Scientist: The target is a DUF1638 domain-containing protein from a Gammaproteobacteria bacterium.

Target sequence: MTSKVLIIACGALSLELNQIKKLNSWDHVTIKCLNAELHNTPKLIPEKIKEKYIALKDDFQKVFVAYADCGTGGMLDSFLKEYNLERLDGAHCF

Starting minibinder sequence: GDPEIAKILITMFIRMLRRWKERKRSKILFRRARRLYRYLVNRFGIDELIGDVDPDELTDESLDEIYDKLEENKDEILAEIESQ

Computed backbone of the complex, before any changes:
């Protein structure tokens, strides 16, 4: 039995994530990339990630957030802690 | 951590390093690779499996060595992480 995995990712990682999904035939993995322009309005990043998570979470057993802090001043981490989610390490995107 | 997430991220890391080499050590890809390496070190201890290279002291040369080790030993590294 294969657990369904959702990855909510920054658009900068879209190419790599989708390529490995395709090459490995990981049908159980769903990758949802948010607009890379969100790094210009970083306070919106937690809100947009939350919207995607809430919309999709019931379809998946595992959710991973492929973002760093990205200038959210800890707001992303507050959201992740509330929902017991993990993200990439580091303070800066790119 | 979660072995399935580790498998996905290590696979992504190896492919990102391959592209970094293909693009003549692109600075953009170096920064992305360093960030992913830092997560893999902190969450999964990958530096204990492939060499004790501090993510904050990575160079083009040490990253190239990391790539060679990962490419040679991917299956063994994934198996070790799954046993944790």
């Amino acid at each position: 039995m294969t657990s369904k995995v959702l990855i909510i990712a920054c658009g900068a990682l879209s190419l790599e994530l989708n390529q490995i999904k395709k090459l490995n035939s990981w049908d159980h993995v769903t990758i949802k990339c948010l607009n890379a322009e969100l790094h210009n309005t970083p306070k919106l990043i937690p809100e947009k990630i939350k919207e995607k998570y809430i919309a999709l979470k019931d379809d998946f057993q595992k959710v991973f957030v492929a973002y760093a802090d990205c200038g959210t001043g800890g707001m992303l981490d507050s959201f992740l802690k509330e929902y017991n989610l993990e993200r990439l390490d580091g303070a800066h995107c790119f | 951590g979660d072995p399935e997430i580790a498998k996905i991220l290590i696979t992504m890391f190896i492919r990102m390093l391959r592209r970094w080499k293909e693009r003549k050590r692109s600075k953009i890809l170096f920064r992305r690779a360093r960030r992913l390496y830092r997560y893999l070190v902190n969450r999964f201890g990958i530096d204990e499996l492939i060499g004790d290279v501090d993510p904050d002291e990575l160079t083009d040369e040490s990253l190239d060595e990391i790539y060679d080790k990962l490419e040679e030993n991917k299956d063994e590294i994934l198996a070790e992480i799954e046993s944790q």

Colleague: Every structure and outcome here is a computed prediction, with nothing measured in a lab.

Scientist: The first trial changes the binder's E to H at position 4. Does that leave affinity intact?

Colleague: No, predicted affinity drops. E4, in the binder's first helix, hydrogen-bonds to target H28 and rests against it. With histidine, the binder cannot be placed reliably on the target, so losing that bond is only a possible cause. E4 stays.

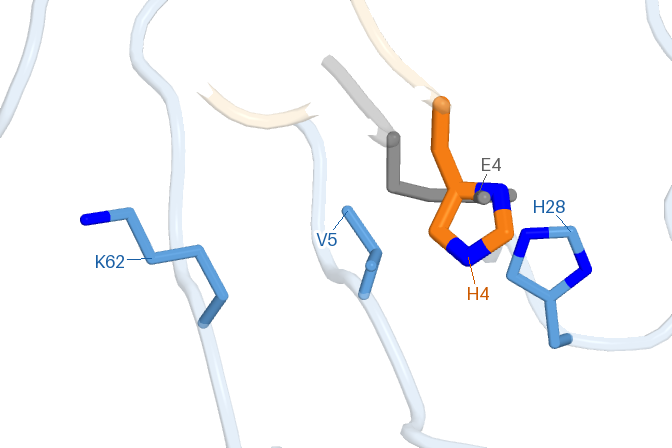
E to H at position 4, with the old side chain gray, the new one orange and target V5, H28 and K62 blue. Only one of the repeated predictions is pictured each time, with dashes for its possible hydrogen bonds; some don't hold up in repeat predictions, and the text doesn't count them.

Scientist: Is complex formation favoured or disfavoured by T to I at position 11?

Colleague: Disfavoured, in the prediction. T11, also in the first helix, lies against target I20 and W26. Isoleucine might seem suited to those hydrophobic neighbours, but the variant has no dependable bound structure, leaving the reason unclear. The edit is dropped.

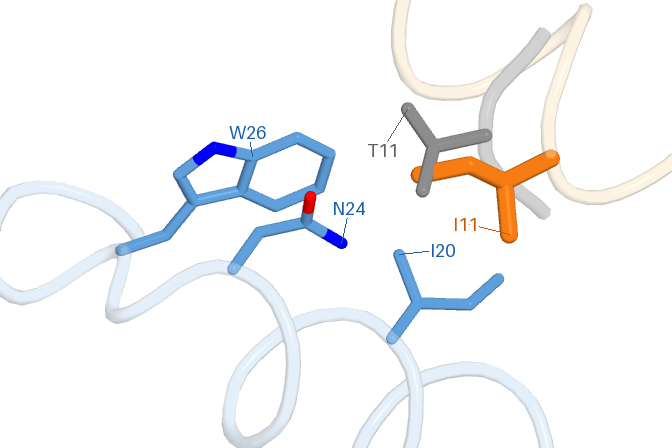
T to I at position 11, with target I20, N24 and W26.

Scientist: Relative to the parent sequence, meaning the best so far, does R to K at position 38 bind tighter or looser?

Colleague: Neither; computed affinity is about the same. In the binder's second helix, either side chain offers a positive charge and only grazes target D89, so little changes. R38 remains.

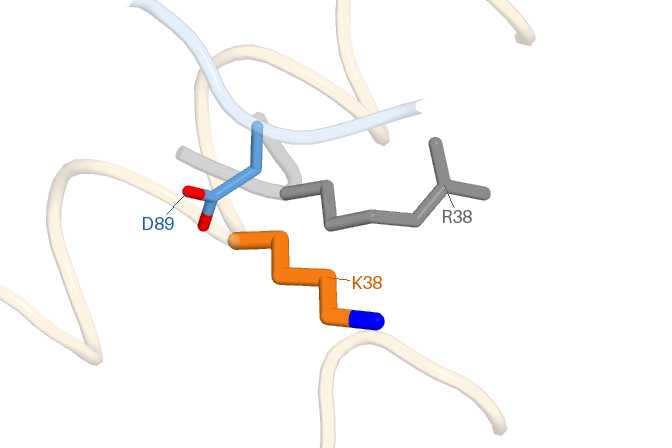
R to K at position 38, with target D89.

Scientist: Is affinity unchanged by R to Y at position 15?

Colleague: No, predicted affinity actually increases. R15, in the first helix, leans on target I20 and L23. Tyrosine keeps those contacts and extends to E16 and Q19 on the same target helix, while binder R32 gains a salt bridge to target E16. The broad ring probably covers this helical surface better than a flexible arginine. Y15 enters the parent sequence.

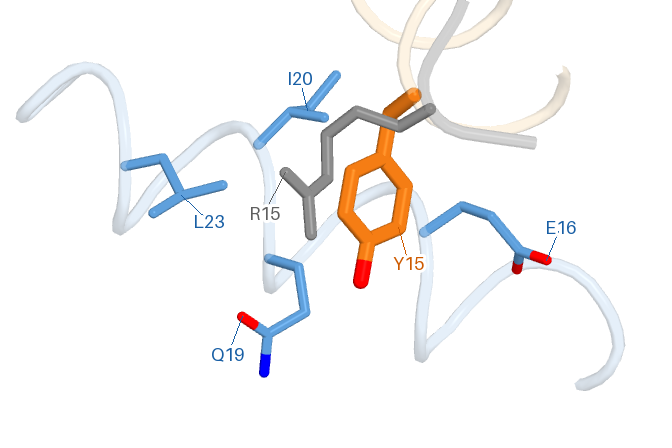
R to Y at position 15, with target E16, Q19, I20 and L23.

Scientist: Does Y to H at position 39 favour or disfavour the complex?

Colleague: It is predicted to favour it. Y39, in the second helix, contacts target F64, L88 and D89 and hydrogen-bonds to target E86. Histidine gives up F64 and E86 but hydrogen-bonds to both the backbone and side chain of D89. Binder L9 also reaches target L88. The smaller polar ring seems to fit this target loop better, and H39 is carried forward.

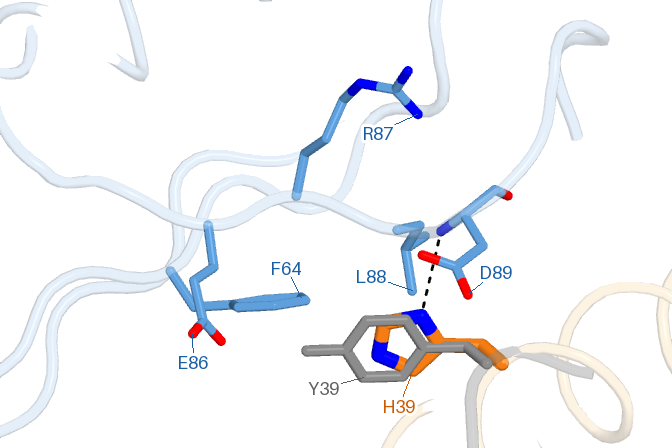
Y to H at position 39, with target F64, E86, L88 and D89.

Scientist: Is the variant with R to H at position 32 a tighter or a looser binder?

Colleague: Far looser, as modelled. From the second helix, R32 hydrogen-bonds to the backbone of target A12 and forms a salt bridge with target E16. Histidine instead sits against target L13 and F94, and binder I8, L9 and M12 each lose some packing. Being shorter and mostly neutral, it presumably cannot replace arginine's polar links. R32 stays.

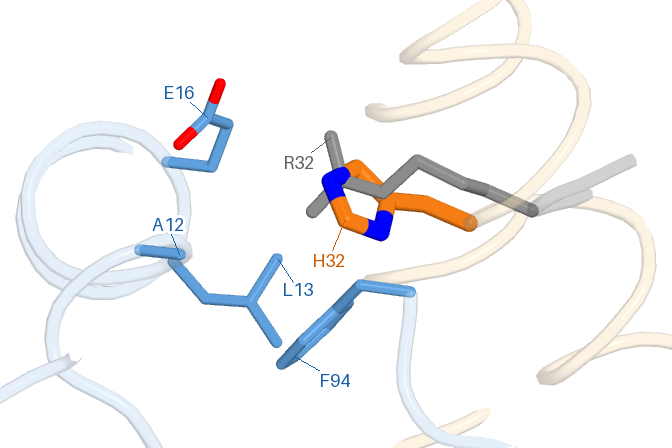
R to H at position 32, with target A12, L13, E16 and F94.

Scientist: Does affinity hold with E to K at position 4?

Colleague: No, it is predicted to fall. Lysine trades the hydrogen bond to target H28 for bonding and packing with target S3, and binder I5 now touches target K62. Reversing the charge near K62 may be costly, or S3 may not compensate for H28. The parent sequence keeps E4.

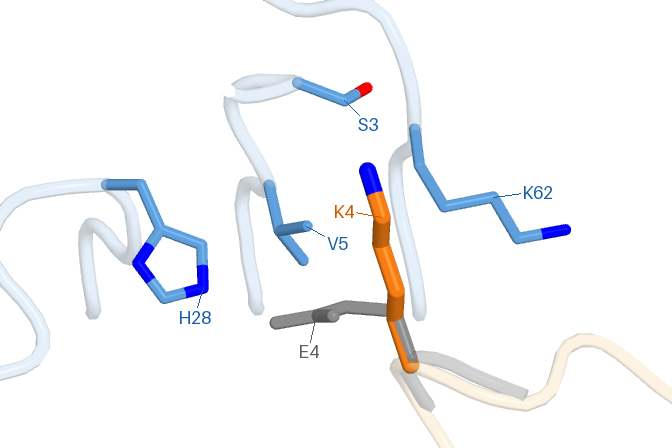
E to K at position 4, with target S3, V5, H28 and K62.

Scientist: This trial pairs E to M at position 4 with R to E at position 43. Is complex formation favoured or disfavoured?

Colleague: Disfavoured, by the calculation. Methionine nestles against target S3 and V5 but loses the bond to target H28. Binder R43, in the second helix, by now has a salt bridge to target D89, and glutamate puts a like charge there instead. Repulsion is plausible, but the trial does not separate the edits. Neither is kept.

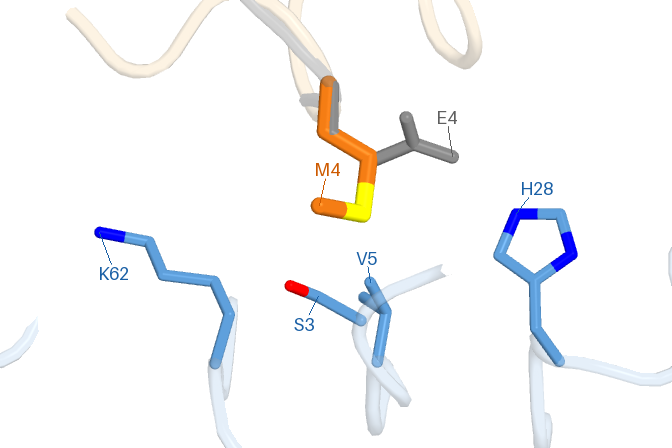
E to M at position 4, with target S3, V5, H28 and K62.

Scientist: With E to Y at position 4 and L to M at position 9, is binding tighter or looser?

Colleague: Much looser, in the prediction. In the parent sequence, E4 bonds to target H28 and L9 lies on the hydrophobic target residues F64 and L88. The variant's placement is too uncertain to show what replaces those contacts or which edit matters more. Both are discarded.

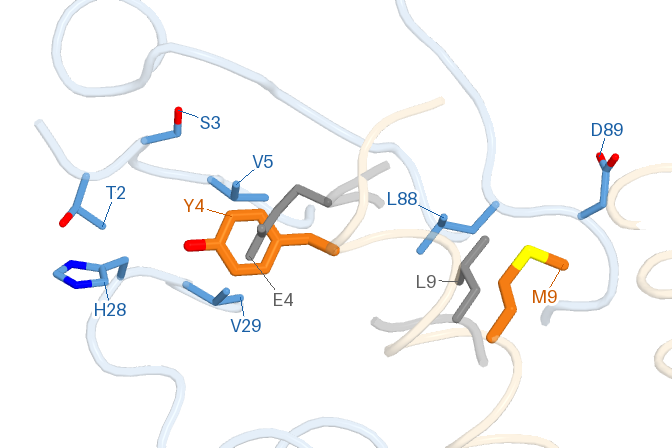
E to Y at position 4 and L to M at position 9, with target S3, V5, H28 and L88.

Scientist: Do I to L at position 5 and I to M at position 8 leave affinity intact?

Colleague: No, modelled affinity drops sharply. Position 5 still touches target F64, while M8 keeps target I7 and W26 and exchanges V29 for V5 and F64. The whole binder shifts, gaining contacts with target N24 and L88, but binder L9, T11 and M12 lose target F64, I20 and E16, respectively. Side-chain shape seems to matter on this face of the first helix, beyond hydrophobicity alone. Both isoleucines stay.

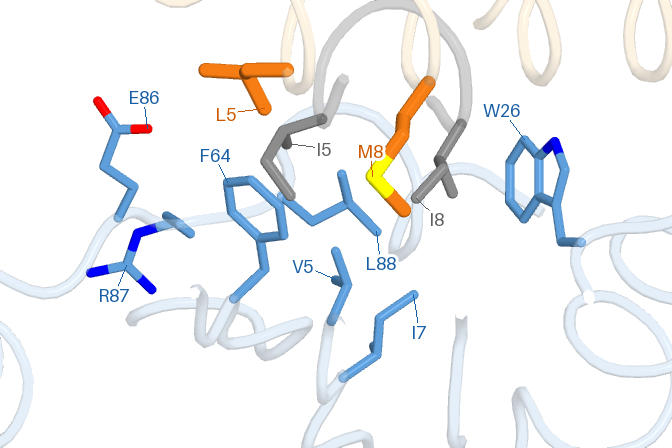
I to L at position 5 and I to M at position 8, with target V5, I7, W26 and F64.

Scientist: Is the complex favoured or disfavoured by R to V at position 35 plus F to Y at position 44?

Colleague: Favoured, as computed. Both sit in the second helix. Valine retains arginine's contact with target F94 but loses its hydrogen bond to the backbone of target C93. Neither residue at binder position 44 touches the target consistently here. A compact hydrophobic group may suit the F94 ring, though neither edit can be credited alone. Both join the parent sequence.

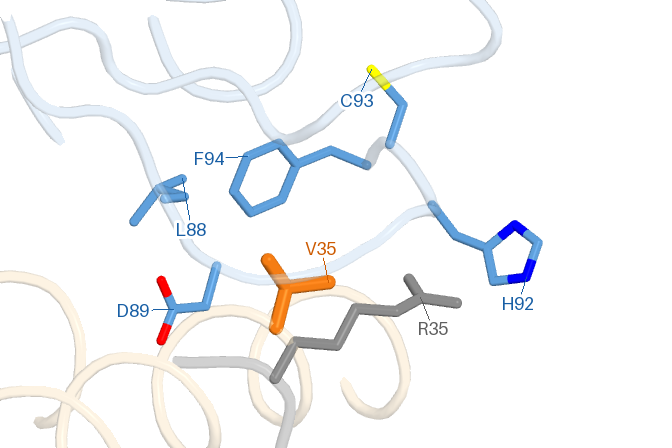
R to V at position 35, with target L88, C93 and F94.

Scientist: Does L to Y at position 29 make a tighter or a looser binder?

Colleague: Neither; predicted affinity roughly matches the parent sequence. L29, in the second helix, only brushes target E16, whereas tyrosine hydrogen-bonds to it. Binder Y15 and R32 gain contacts too, but I8, T11 and M12 in the first helix lose some, perhaps cancelling the benefit. The edit is not adopted.

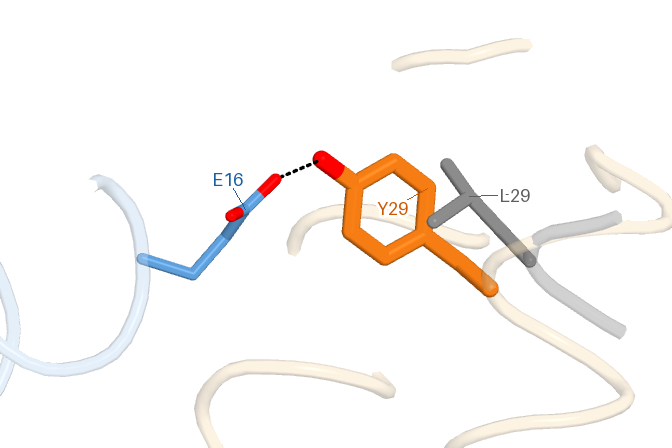
L to Y at position 29, with target E16.

Scientist: Is affinity preserved by T to D at position 11?

Colleague: No, it is expected to drop. Aspartate keeps threonine's contact with target W26 but loses target I20. Binder M12 also leaves target E16, and binder R43 loses its salt bridge to target D89. Those losses may explain the decline, and T11 remains.

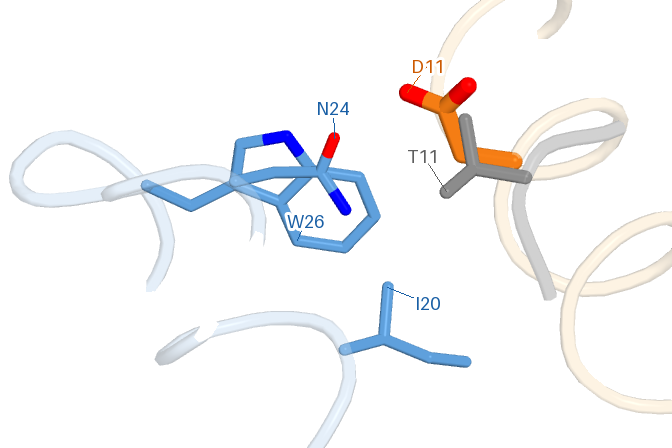
T to D at position 11, with target I20, N24 and W26.

Scientist: Take E to D at position 4, K to D at position 7, L to Q at position 9 and Y to V at position 15 together. Is the complex favoured or disfavoured?

Colleague: Strongly disfavoured in the prediction, with no trustworthy bound arrangement to inspect. The edits shorten the side chain that reaches target H28, reverse a charge beside target W26, put a polar group by target F64 and L88, and remove the ring covering target I20 and L23. Any could contribute, and none is kept.

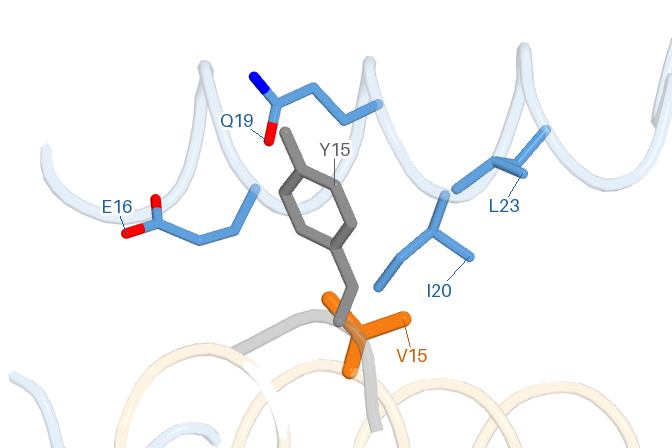
Y to V at position 15, with target E16, Q19, I20 and L23.

Scientist: Is binding tighter or looser with K to R at position 74?

Colleague: Neither; modelled affinity is about level. This position in the binder's fourth helix makes no lasting target contact with either residue. K74 stays.

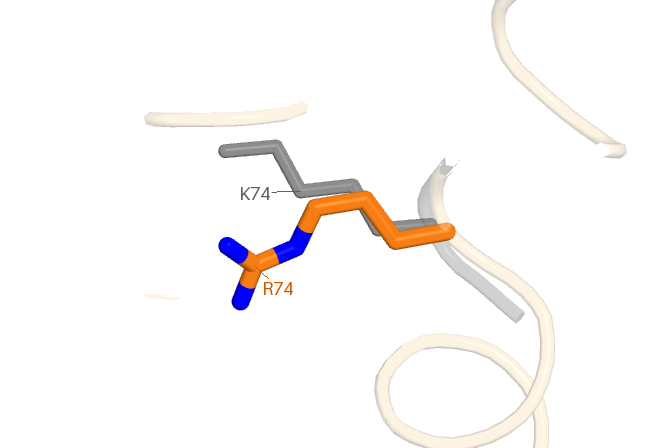
K to R at position 74, with no target residue close enough to draw.

Scientist: Does V to I at position 53 leave affinity intact?

Colleague: Yes, predicted affinity is essentially intact. Neither side chain engages the target steadily from this binder loop. Binder M12 loses contact with target I20 at no evident cost. The parent sequence is unchanged.

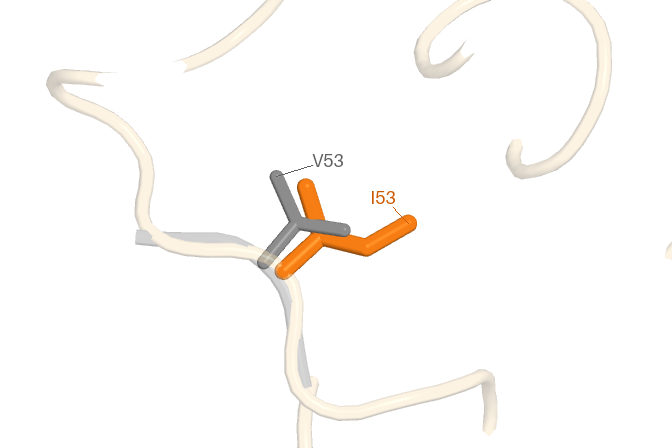
V to I at position 53, with no target residue near enough to show.

Scientist: What about E to D at position 4, T to S at position 11, R to W at position 32 and V to Q at position 35: is complex formation favoured or disfavoured?

Colleague: Heavily disfavoured, as computed. D4 swaps the bond to target H28 for a salt bridge to target K62, and S11 keeps target W26 but loses I20. W32 lies against target L13 and F94 without arginine's bond to the target A12 backbone. Q35 trades F94 packing for backbone hydrogen bonds to target D89 and H92. The new contacts apparently fail to make up for the old, though no single edit can be blamed. All are dropped.

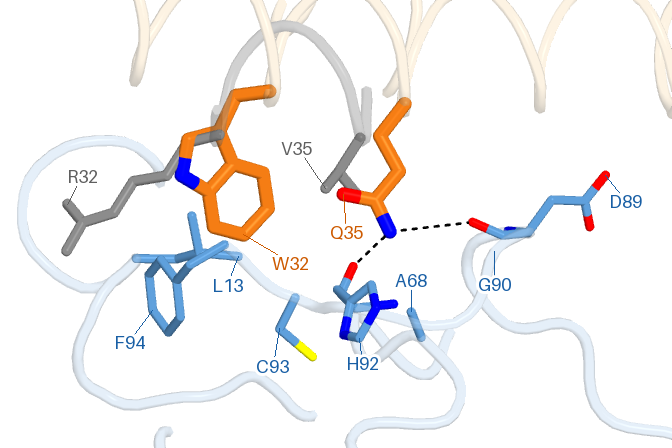
R to W at position 32 and V to Q at position 35, with target L13, D89, H92 and F94.

Scientist: With T to D at position 11, R to E at position 23, L to Y at position 29 and E to K at position 76, is binding tighter or looser?

Colleague: Tighter, in the prediction, and all are carried forward. D11 leaves target I20, but now touches target N24 and hydrogen-bonds to target W26, presumably at the ring NH. Y29 again bonds to target E16, and binder E4 moves from target H28 to S3. Binder positions 23 and 76 have no stable target contact before or after. Alone, D11 is predicted to hurt and Y29 to change little, so the benefit may need the combination or come from the charge swaps. The contacts do not settle it.

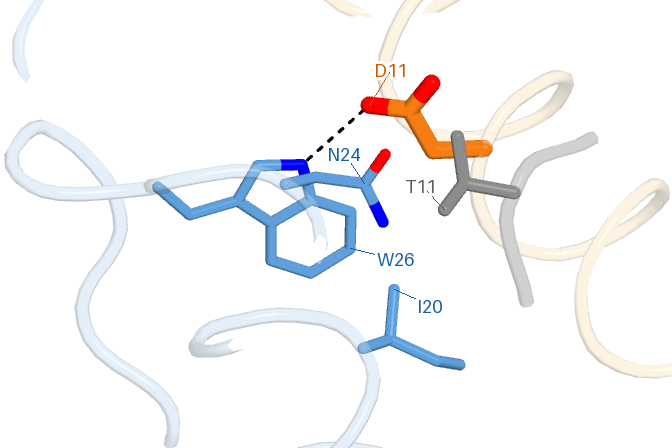
T to D at position 11, with target I20, N24 and W26.

Scientist: Does affinity hold with R to L at position 34?

Colleague: Yes, computed affinity is about the same. Neither residue at this second-helix position contacts the target persistently, and binder R38 slips off target D89 with little consequence. R34 stays.

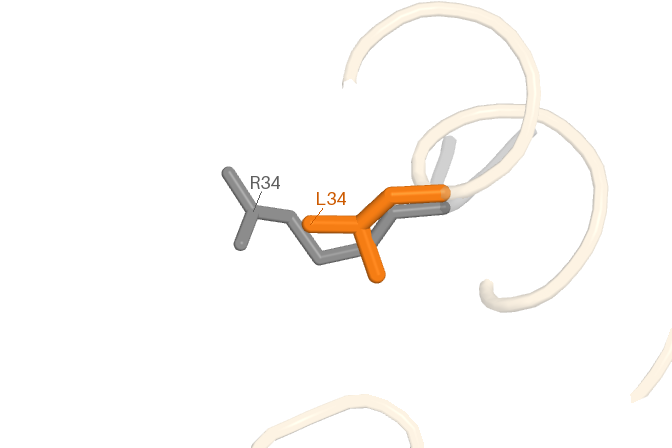
R to L at position 34, with no target residue close enough to draw.

Scientist: Which design is best overall?

Colleague: The one carrying D11, Y15, E23, Y29, V35, H39, Y44 and K76. It is predicted to bind far better than the start, with a confidently modelled interface.

Final sequence: GDPEIAKILIDMFIYMLRRWKEEKRSKIYFRRARVLYRHLVNRYGIDELIGDVDPDELTDESLDEIYDKLEENKDKILAEIESQ

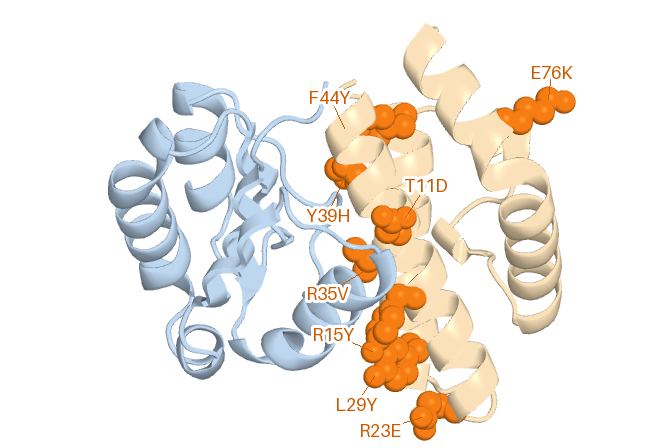
The whole final complex, with the target pale blue, the binder pale orange and side chains that differ from the start as orange spheres.

Scientist: So what does this target want from a binder?

Colleague: The predictions favour a closely fitted hydrophobic face on the first helix: I5 and L9 against target F64, I8 against target V5, W26 and V29, and M12 among target L17, I20, W26 and F94. They favour tyrosine at 15, spanning target E16 to L23, and glutamate at 4, which ends up by target S3 and K62. Aspartate at 11, bonded to target W26, is favoured only alongside its companion edits.

On the second helix, they favour a long positive side chain at 32 for target E16 and a small hydrogen-bonding ring at 39 for the target loop from E86 to D89. The best design also has a compact V35 against target L88 and F94, with Y29, N42 and Y44 hydrogen-bonding to target E16, D89 and E86, respectively, though none of these is shown to help alone.

The predictions argue against replacing E4 or R32. Less certainly, since the edits come in groups, they also argue against reshaping I5, I8 or L9, shrinking Y15, or placing an acid beside target D89.